# Shaping a nanobody to the helices of FlgN

A single tyrosine is the only aromatic residue in a helical patch of FlgN protein from Pricia antarctica. Around it lie leucines, a methionine, glycines and a range of polar and charged side chains. This patch is the target for a nanobody.

Target sequence: METLTQRPPVIREIDRNALVIRLERNQKDLLQLKSQLNSYRCEPKTHMLFEYIENLKNGMERLRISNLEIIGGLRQQRKAISDLIERAKLQLLKFNQLKEGVADYLARCMNH

Starting nanobody: EVQLVESGGGLVQAGGSLRLSCVASGIFISNYRMAWYRQPPGNERDWVATIYRDSTYYADSVKGRFTVSRDNAKNTLYLQMNSLEPEDTATYYCWDGLFDIWGQGTLVTVSS

Predicted structure:
Amino acid sequence: METLTQRPPVIREIDRNALVIRLERNQKDLLQLKSQLNSYRCEPKTHMLFEYIENLKNGMERLRISNLEIIGGLRQQRKAISDLIERAKLQLLKFNQLKEGVADYLARCMNH
Amino acid sequence: EVQLVESGGGLVQAGGSLRLSCVASGIFISNYRMAWYRQPPGNERDWVATIYRDSTYYADSVKGRFTVSRDNAKNTLYLQMNSLEPEDTATYYCWDGLFDIWGQGTLVTVSS
Repeated sequence: METLTQRPPVIREIDRNALVIRLERNQKDLLQLKSQLNSYRCEPKTHMLFEYIENLKNGMERLRISNLEIIGGLRQQRKAISDLIERAKLQLLKFNQLKEGVADYLARCMNH
Repeated sequence: EVQLVESGGGLVQAGGSLRLSCVASGIFISNYRMAWYRQPPGNERDWVATIYRDSTYYADSVKGRFTVSRDNAKNTLYLQMNSLEPEDTATYYCWDGLFDIWGQGTLVTVSS
């Protein structure tokens, strides 16, 4: 059996509303996260750090756009709702990893 | 741009060992969810192993024979494959959970 036990194995209809609430909170938190990266406190000093911060910024923008699409679809109960639920779960994982990426970037930049 | 490049595949006799590498660029892989998947000839892509922080997880079919690890200094993910069986024949792919990026794959052929 797969290691997909790391992701929630089951989401029910009532959990759909919880997913929307979490995605909406993440949407607001993305603005704060982007502001942290645009701060003058830690400009990238190496090519790798420059690529890293740019990739993180691009990832945040892609997540912001796809979150809006998924939230809209879940609220309107579009056809293929199970696909949207699975996509929402992935967005929550991606957001947590983006947060960890920003923290990792700041730690590397400040220690450099 | 985030890229993943797999290597280390080849032809090996049953019972043998191979070590696959996946070199990442554009990110630092130290804490991200990353995984190995494989696609046997003519079949769908199957999950093999996942690493997240200090935890590792394995499909039942490879547990005890395969070990996933990473070297943060080299920004490289590894899959050590021991006691290889003909059923392990597949193209092996590296996957990054932060950006949902796949490598191009490396072919492993296990002969009897």

Residues are numbered sequentially along each chain, not by an antibody scheme. Every structure here is a prediction, and every statement about binding is inferred from those structures rather than measured.

At the start, the nanobody's CDR1 loop gathers Ile27, Phe28 and Tyr32 around that tyrosine, target Tyr52. CDR2 reaches target Glu100, while CDR3 lies against target Asn55, Leu56, Lys94, Gln97 and Leu98. Substitutions are always in the nanobody, and each mutant is compared with the parent sequence, the best design up to that point.

## Leu98→Ile

Leu98→Ile leaves predicted binding about the same and is not retained. In CDR3, isoleucine packs against target Gln97 and Leu98 just as leucine does. The two isomers are similarly hydrophobic, and this surface appears to accept either branching pattern.

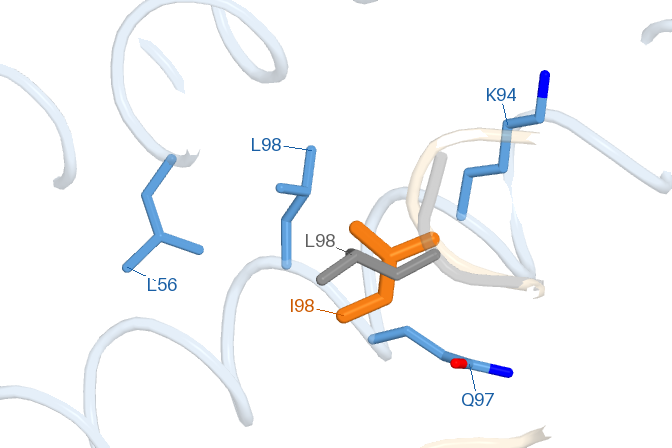
Leu98→Ile near target Leu56, Lys94, Gln97 and Leu98, with the old side chain gray, the new one orange and target residues blue. The close-ups each come from a single predicted structure, whose polar contacts are dashed; the text goes by what most predictions agree on, which may be fewer bonds.

## Tyr52→Arg/Tyr57→Lys

With Tyr52→Arg/Tyr57→Lys in CDR2, the mutant scores level with the parent sequence, which stays in place. The hydrogen bond from nanobody Tyr52 to target Glu100 becomes a salt bridge, while position 57 has no steady contact in either form. Framework Glu1 loses its backbone hydrogen bond to target Asn55. An exposed charge pair competes with water, which may limit its worth.

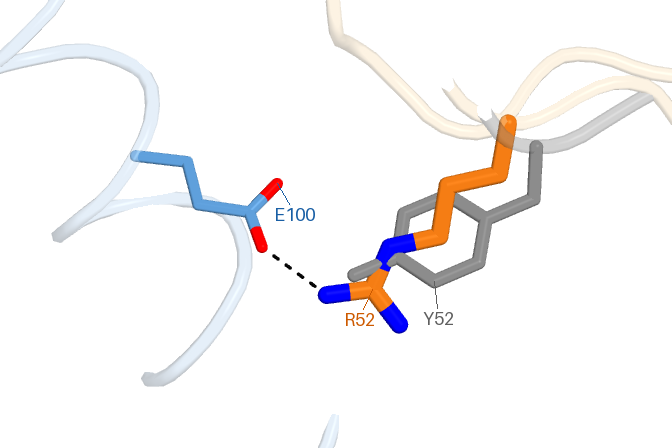
Tyr52→Arg beside target Glu100.

## Arg53→Tyr

The predicted effect of Arg53→Tyr is neutral, so arginine remains. This CDR2 residue trades its salt bridge with target Glu100 for packing against the same residue. The pose shifts, letting nanobody Tyr52 also pack on that glutamate and Ser30 pack against and hydrogen-bond to target Asp104. These contacts may compensate for the lost charge pair.

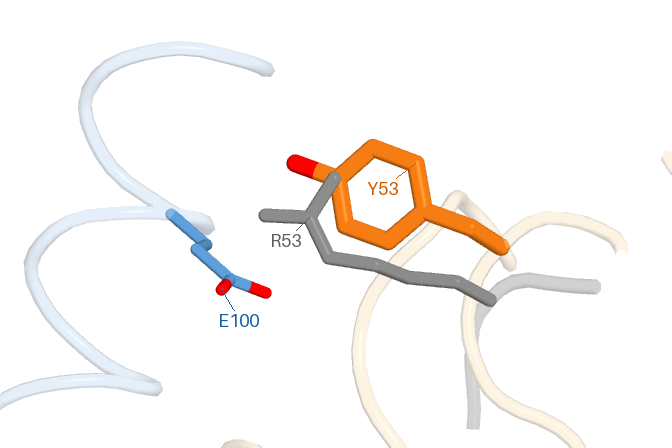
Arg53→Tyr with target Glu100.

## Phe28→Trp/Leu98→Asn

Phe28→Trp/Leu98→Asn brings a large predicted loss. In the parent sequence, Phe28 rests against target Met48, Tyr52 and Arg108, and nanobody Leu98 covers target Gln97 and Leu98. The mutant cannot be placed reliably. A bulkier ring could crowd the first site and a polar amide could suit the second poorly, but the two effects cannot be separated.

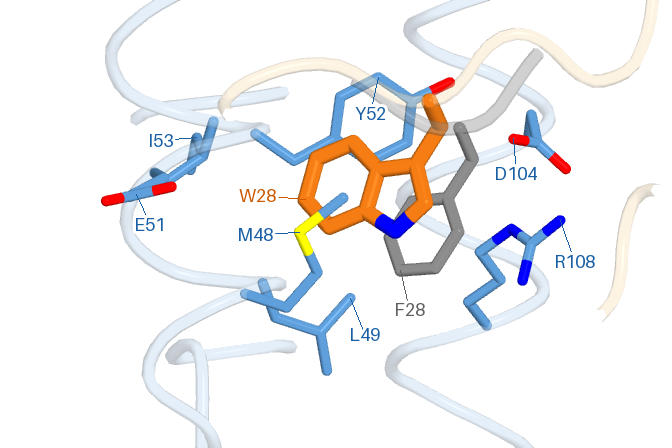
Phe28→Trp, laid onto the parent's pose, near target Met48, Tyr52 and Arg108.

## Phe28→Asp

Phe28→Asp underperforms badly in silico and yields no dependable binding geometry. Although target Arg108 might seem a natural partner for a carboxylate, aspartate is short and strongly hydrated. It probably cannot replace the broad nonpolar face that phenylalanine presents to target Met48 and Tyr52.

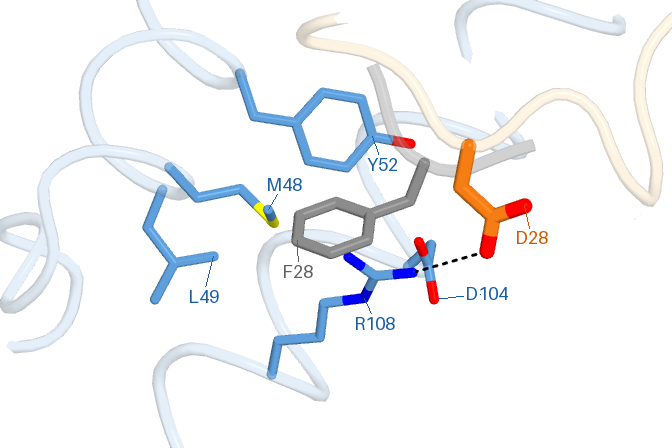
Phe28→Asp among target Met48, Tyr52, Asp104 and Arg108.

## Tyr57→Phe/Leu98→Tyr

The Tyr57→Phe/Leu98→Tyr mutant scores below the parent sequence, and its placement is uncertain. Nanobody Tyr57 has no steady contact to lose, whereas Leu98 packs on target Gln97 and Leu98. The larger, stiffer ring at position 98 is therefore the likelier cause, though this pair does not prove it.

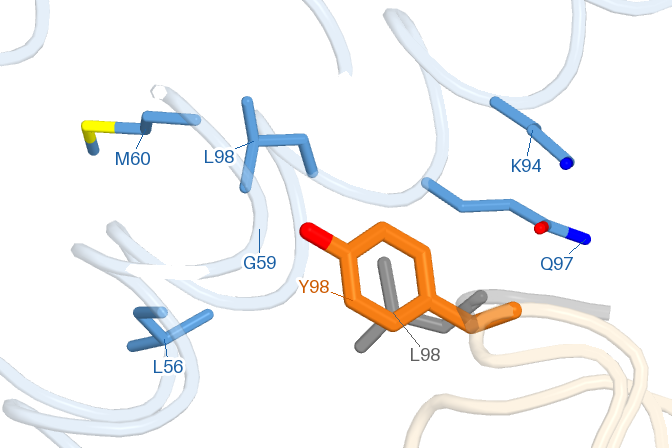
Leu98→Tyr near target Gly59, Lys94, Gln97 and Leu98.

## Gly26→Thr/Arg33→Asn

For Gly26→Thr/Arg33→Asn, the predicted effect is strongly negative, with no trustworthy pose. Both original residues make backbone hydrogen bonds from CDR1, Gly26 to target Asn55 and Arg33 to target Gln97. Such bonds depend on loop shape, which either substitution might disturb. Threonine, for instance, permits far fewer backbone angles than glycine.

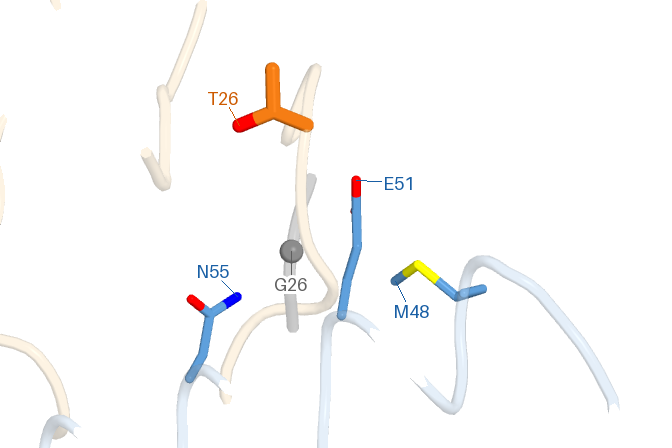
Gly26→Thr, laid onto the parent's pose, beside target Met48, Glu51 and Asn55.

## Arg53→Met/Phe99→Pro

Arg53→Met/Phe99→Pro scores far below the parent sequence, and no clear arrangement of the complex emerges. Methionine cannot keep the salt bridge to target Glu100, while proline removes the CDR3 ring that packs on target Asn55 and Leu56 and also constrains the backbone. Since Arg53→Tyr gives up that bridge without a predicted penalty, suspicion falls mainly on proline.

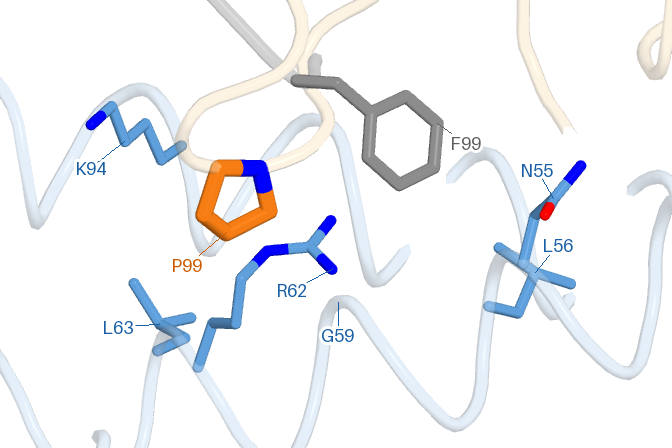
Phe99→Pro near target Asn55, Leu56, Gly59 and Lys94.

## Gly97→Glu

Gly97→Glu produces a large predicted gain and becomes the parent sequence. The CDR3 glycine only grazes target Lys94 and Gln97, whereas glutamate packs against target Leu90 and hydrogen-bonds to target Gln97. Its methylene groups and polar tip appear well matched to these unlike neighbours.

Elsewhere, nanobody Tyr32 gains packing on target Gln97, and nanobody Leu98 on target Lys94. Two contacts disappear: the backbone bond from nanobody Glu1 to target Asn55 and the salt bridge from nanobody Asp100 to target Lys94. A closer fit around the glutamine seems to outweigh both.

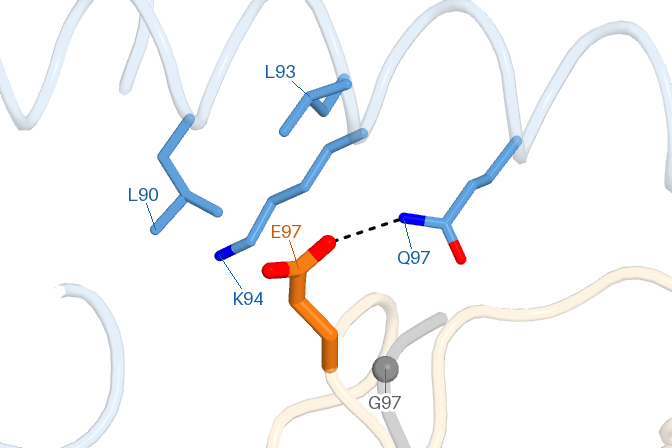
Gly97→Glu with target Leu90, Leu93, Lys94 and Gln97.

## Arg53→Lys/Tyr57→Pro

Arg53→Lys/Tyr57→Pro outperforms the parent sequence in silico, and both substitutions are carried forward. Lysine preserves the salt bridge to target Glu100, and proline, like the tyrosine before it, makes no steady target contact. The contacts do not explain the improvement, and neither substitution can be credited alone.

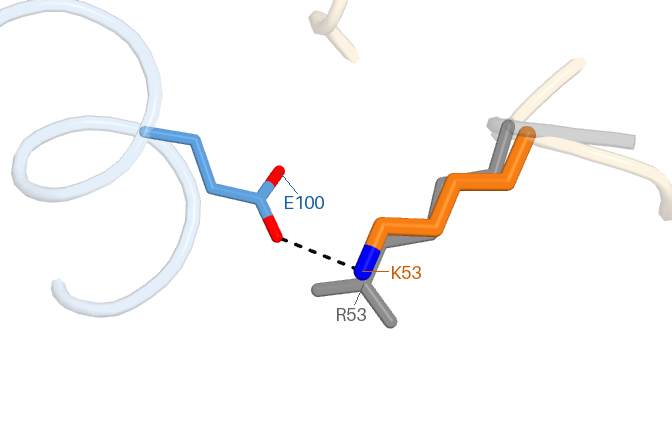
Arg53→Lys beside target Glu100.

## Gly26→Glu

A predicted loss follows Gly26→Glu. The backbone bond to target Asn55 survives, but the new side chain packs against target Glu51, bringing two negative charges close together. Nanobody Ile27 gains packing on target Asn55, while nanobody Leu98 loses it on target Lys94. Repulsion is a plausible cause, as is the loss of glycine's flexibility.

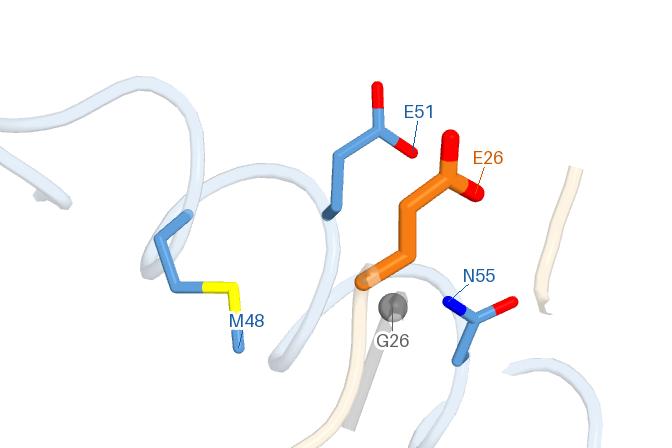
Gly26→Glu near target Met48, Glu51 and Asn55.

## Phe28→Asp in the current parent sequence

Made alongside Glu97, Lys53 and Pro57, Phe28→Asp again scores far below its parent sequence. The ring that contacts target Met48, Tyr52 and Arg108 is gone, and the nanobody finds no convincing position. The improvements in the other loops apparently cannot make up for it.

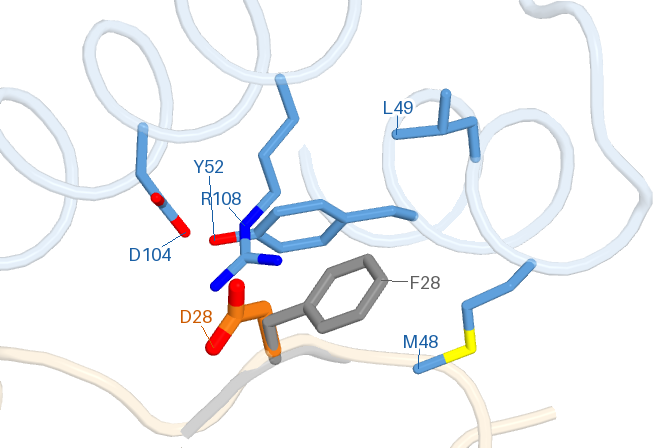
Phe28→Asp, laid onto the parent's pose, among target Met48, Tyr52 and Arg108.

## Phe28→His

The predicted effect of Phe28→His is sharply negative. Histidine still packs on target Met48, Tyr52 and Arg108, but nanobody Ile27 and Tyr32 both lose their packing on that tyrosine. This suggests that phenylalanine supports the whole CDR1 cluster in a way a smaller, more polar ring cannot. Touching the same residues does not guarantee the same fit.

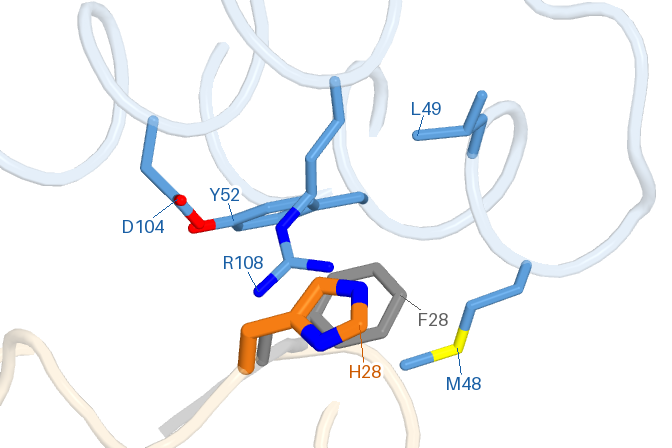
Phe28→His facing target Met48, Tyr52 and Arg108.

## Phe28→Met/Asn31→Asp

Phe28→Met/Asn31→Asp underperforms by a wide margin in silico, leaving the pose unresolved. Methionine is hydrophobic but lacks the flat ring that lies against target Met48, Tyr52 and Arg108. Nanobody Asn31 only brushes target Glu100 and Asp104, and aspartate would add a negative charge beside both. Either substitution could be responsible.

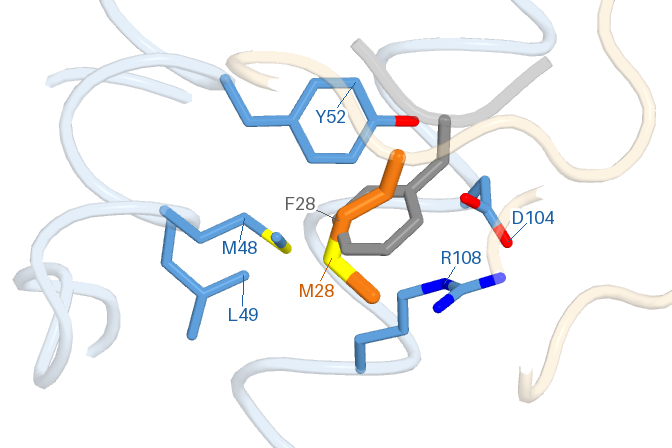
Phe28→Met near target Met48, Leu49, Tyr52 and Arg108.

## Asn31→Phe/Arg33→Gly

With Asn31→Phe/Arg33→Gly comes a large predicted loss, and the complex has no reliable geometry. Phenylalanine may be too bulky for the space beside target Glu100 and Asp104, which asparagine touches lightly. Glycine may loosen the backbone through which nanobody Arg33 bonds to target Gln97. Their separate contributions are unknown.

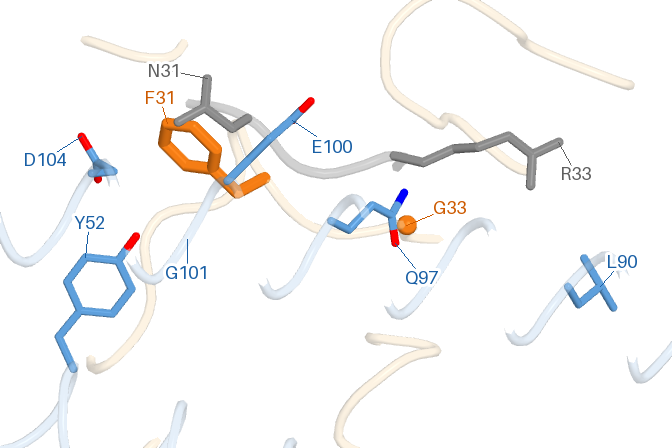
Asn31→Phe/Arg33→Gly with target Tyr52, Gln97, Glu100, Gly101 and Asp104.

## Phe28→Tyr/Leu98→Tyr

Phe28→Tyr/Leu98→Tyr scores below the parent sequence. Nanobody Tyr28 keeps phenylalanine's partners, target Met48, Tyr52 and Arg108. Nanobody Tyr98 keeps leucine's packing on target Lys94, Gln97 and Leu98, and also packs on target Gly59 and hydrogen-bonds to its backbone. However, nanobody Tyr32 no longer packs on target Gly101. The added bulk may unsettle the fit, although which tyrosine matters is unclear.

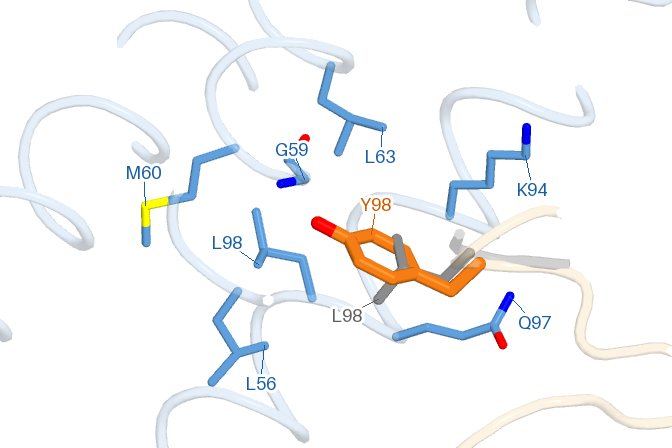
Leu98→Tyr among target Gly59, Lys94, Gln97 and Leu98.

## Gly26→Asn/Ser30→Trp

In silico, Gly26→Asn/Ser30→Trp underperforms severely and cannot be positioned with confidence. Nanobody Ser30, which begins with a hydrogen bond to target Arg108, by now only skims that residue and target Asp104. Tryptophan may overfill the gap, or replacing Gly26 may disturb its backbone bond to target Asn55.

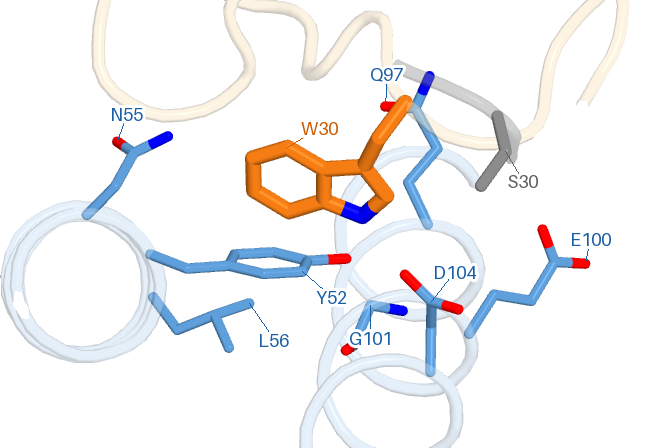
Ser30→Trp near target Tyr52, Glu100, Gly101 and Asp104.

## Asn31→Pro/Leu98→Met

The predicted effect of Asn31→Pro/Leu98→Met is positive, and both substitutions are kept. Where asparagine makes only glancing contact, proline packs on target Glu100, Gly101 and Asp104. Methionine retains leucine's packing on target Lys94, Gln97 and Leu98 and extends to target Gly59. Each thus reaches a glycine, where the missing side chain lets a partner approach the helix closely. Compactness at position 31 and flexibility at 98 may both help, but the result belongs to the pair.

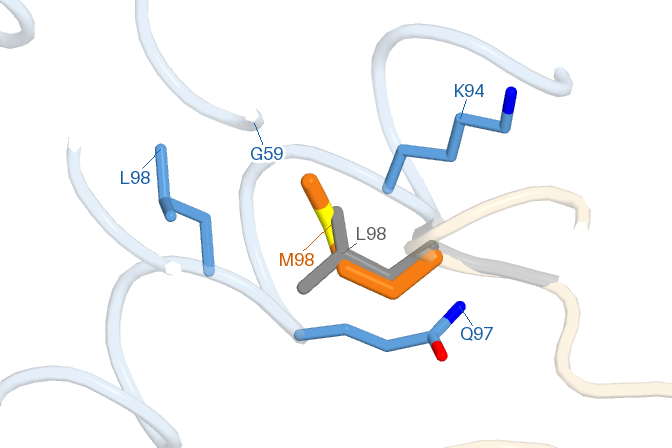
Leu98→Met with target Gly59, Lys94, Gln97 and Leu98.

## The resulting nanobody

The best design carries Asn31→Pro/Arg53→Lys/Tyr57→Pro/Gly97→Glu/Leu98→Met. It scores far above the starting nanobody in predicted binding, and its interface is modelled with confidence.

Final sequence: EVQLVESGGGLVQAGGSLRLSCVASGIFISPYRMAWYRQPPGNERDWVATIYKDSTPYADSVKGRFTVSRDNAKNTLYLQMNSLEPEDTATYYCWDEMFDIWGQGTLVTVSS

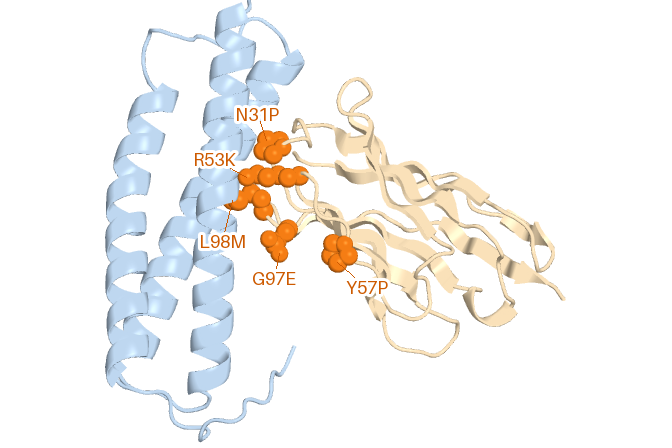
The final complex, with the target pale blue, the nanobody pale orange and side chains that differ from the start as orange spheres.

## What this FlgN surface wants

The predictions favor a hydrophobic, aromatic cluster around target Tyr52, built from nanobody Ile27, Phe28 and Tyr32. Phenylalanine is preferred at 28, where aspartate and histidine each cause a large predicted loss and no mutant carrying another residue matches its parent sequence. Elsewhere in CDR1, the favored design keeps Gly26 and Arg33, with their backbone bonds to the target, and sets a compact proline at 31.

In CDR3, the clearest predicted gain comes from glutamate at 97, which packs on target Leu90 and hydrogen-bonds to target Gln97. Position 98 suits a medium-sized nonpolar side chain, methionine in the best design, while Phe99 covers target Asn55 and Leu56. CDR2 is more tolerant: nanobody Tyr52 and Lys53 engage target Glu100, but adding or removing a salt bridge there makes little predicted difference.

The predictions argue against an acidic residue at 26, beside target Glu51. More tentatively, because the evidence comes from paired substitutions, they also discourage large rings at 30, 31 and 98, replacement of Arg33, and proline at 99.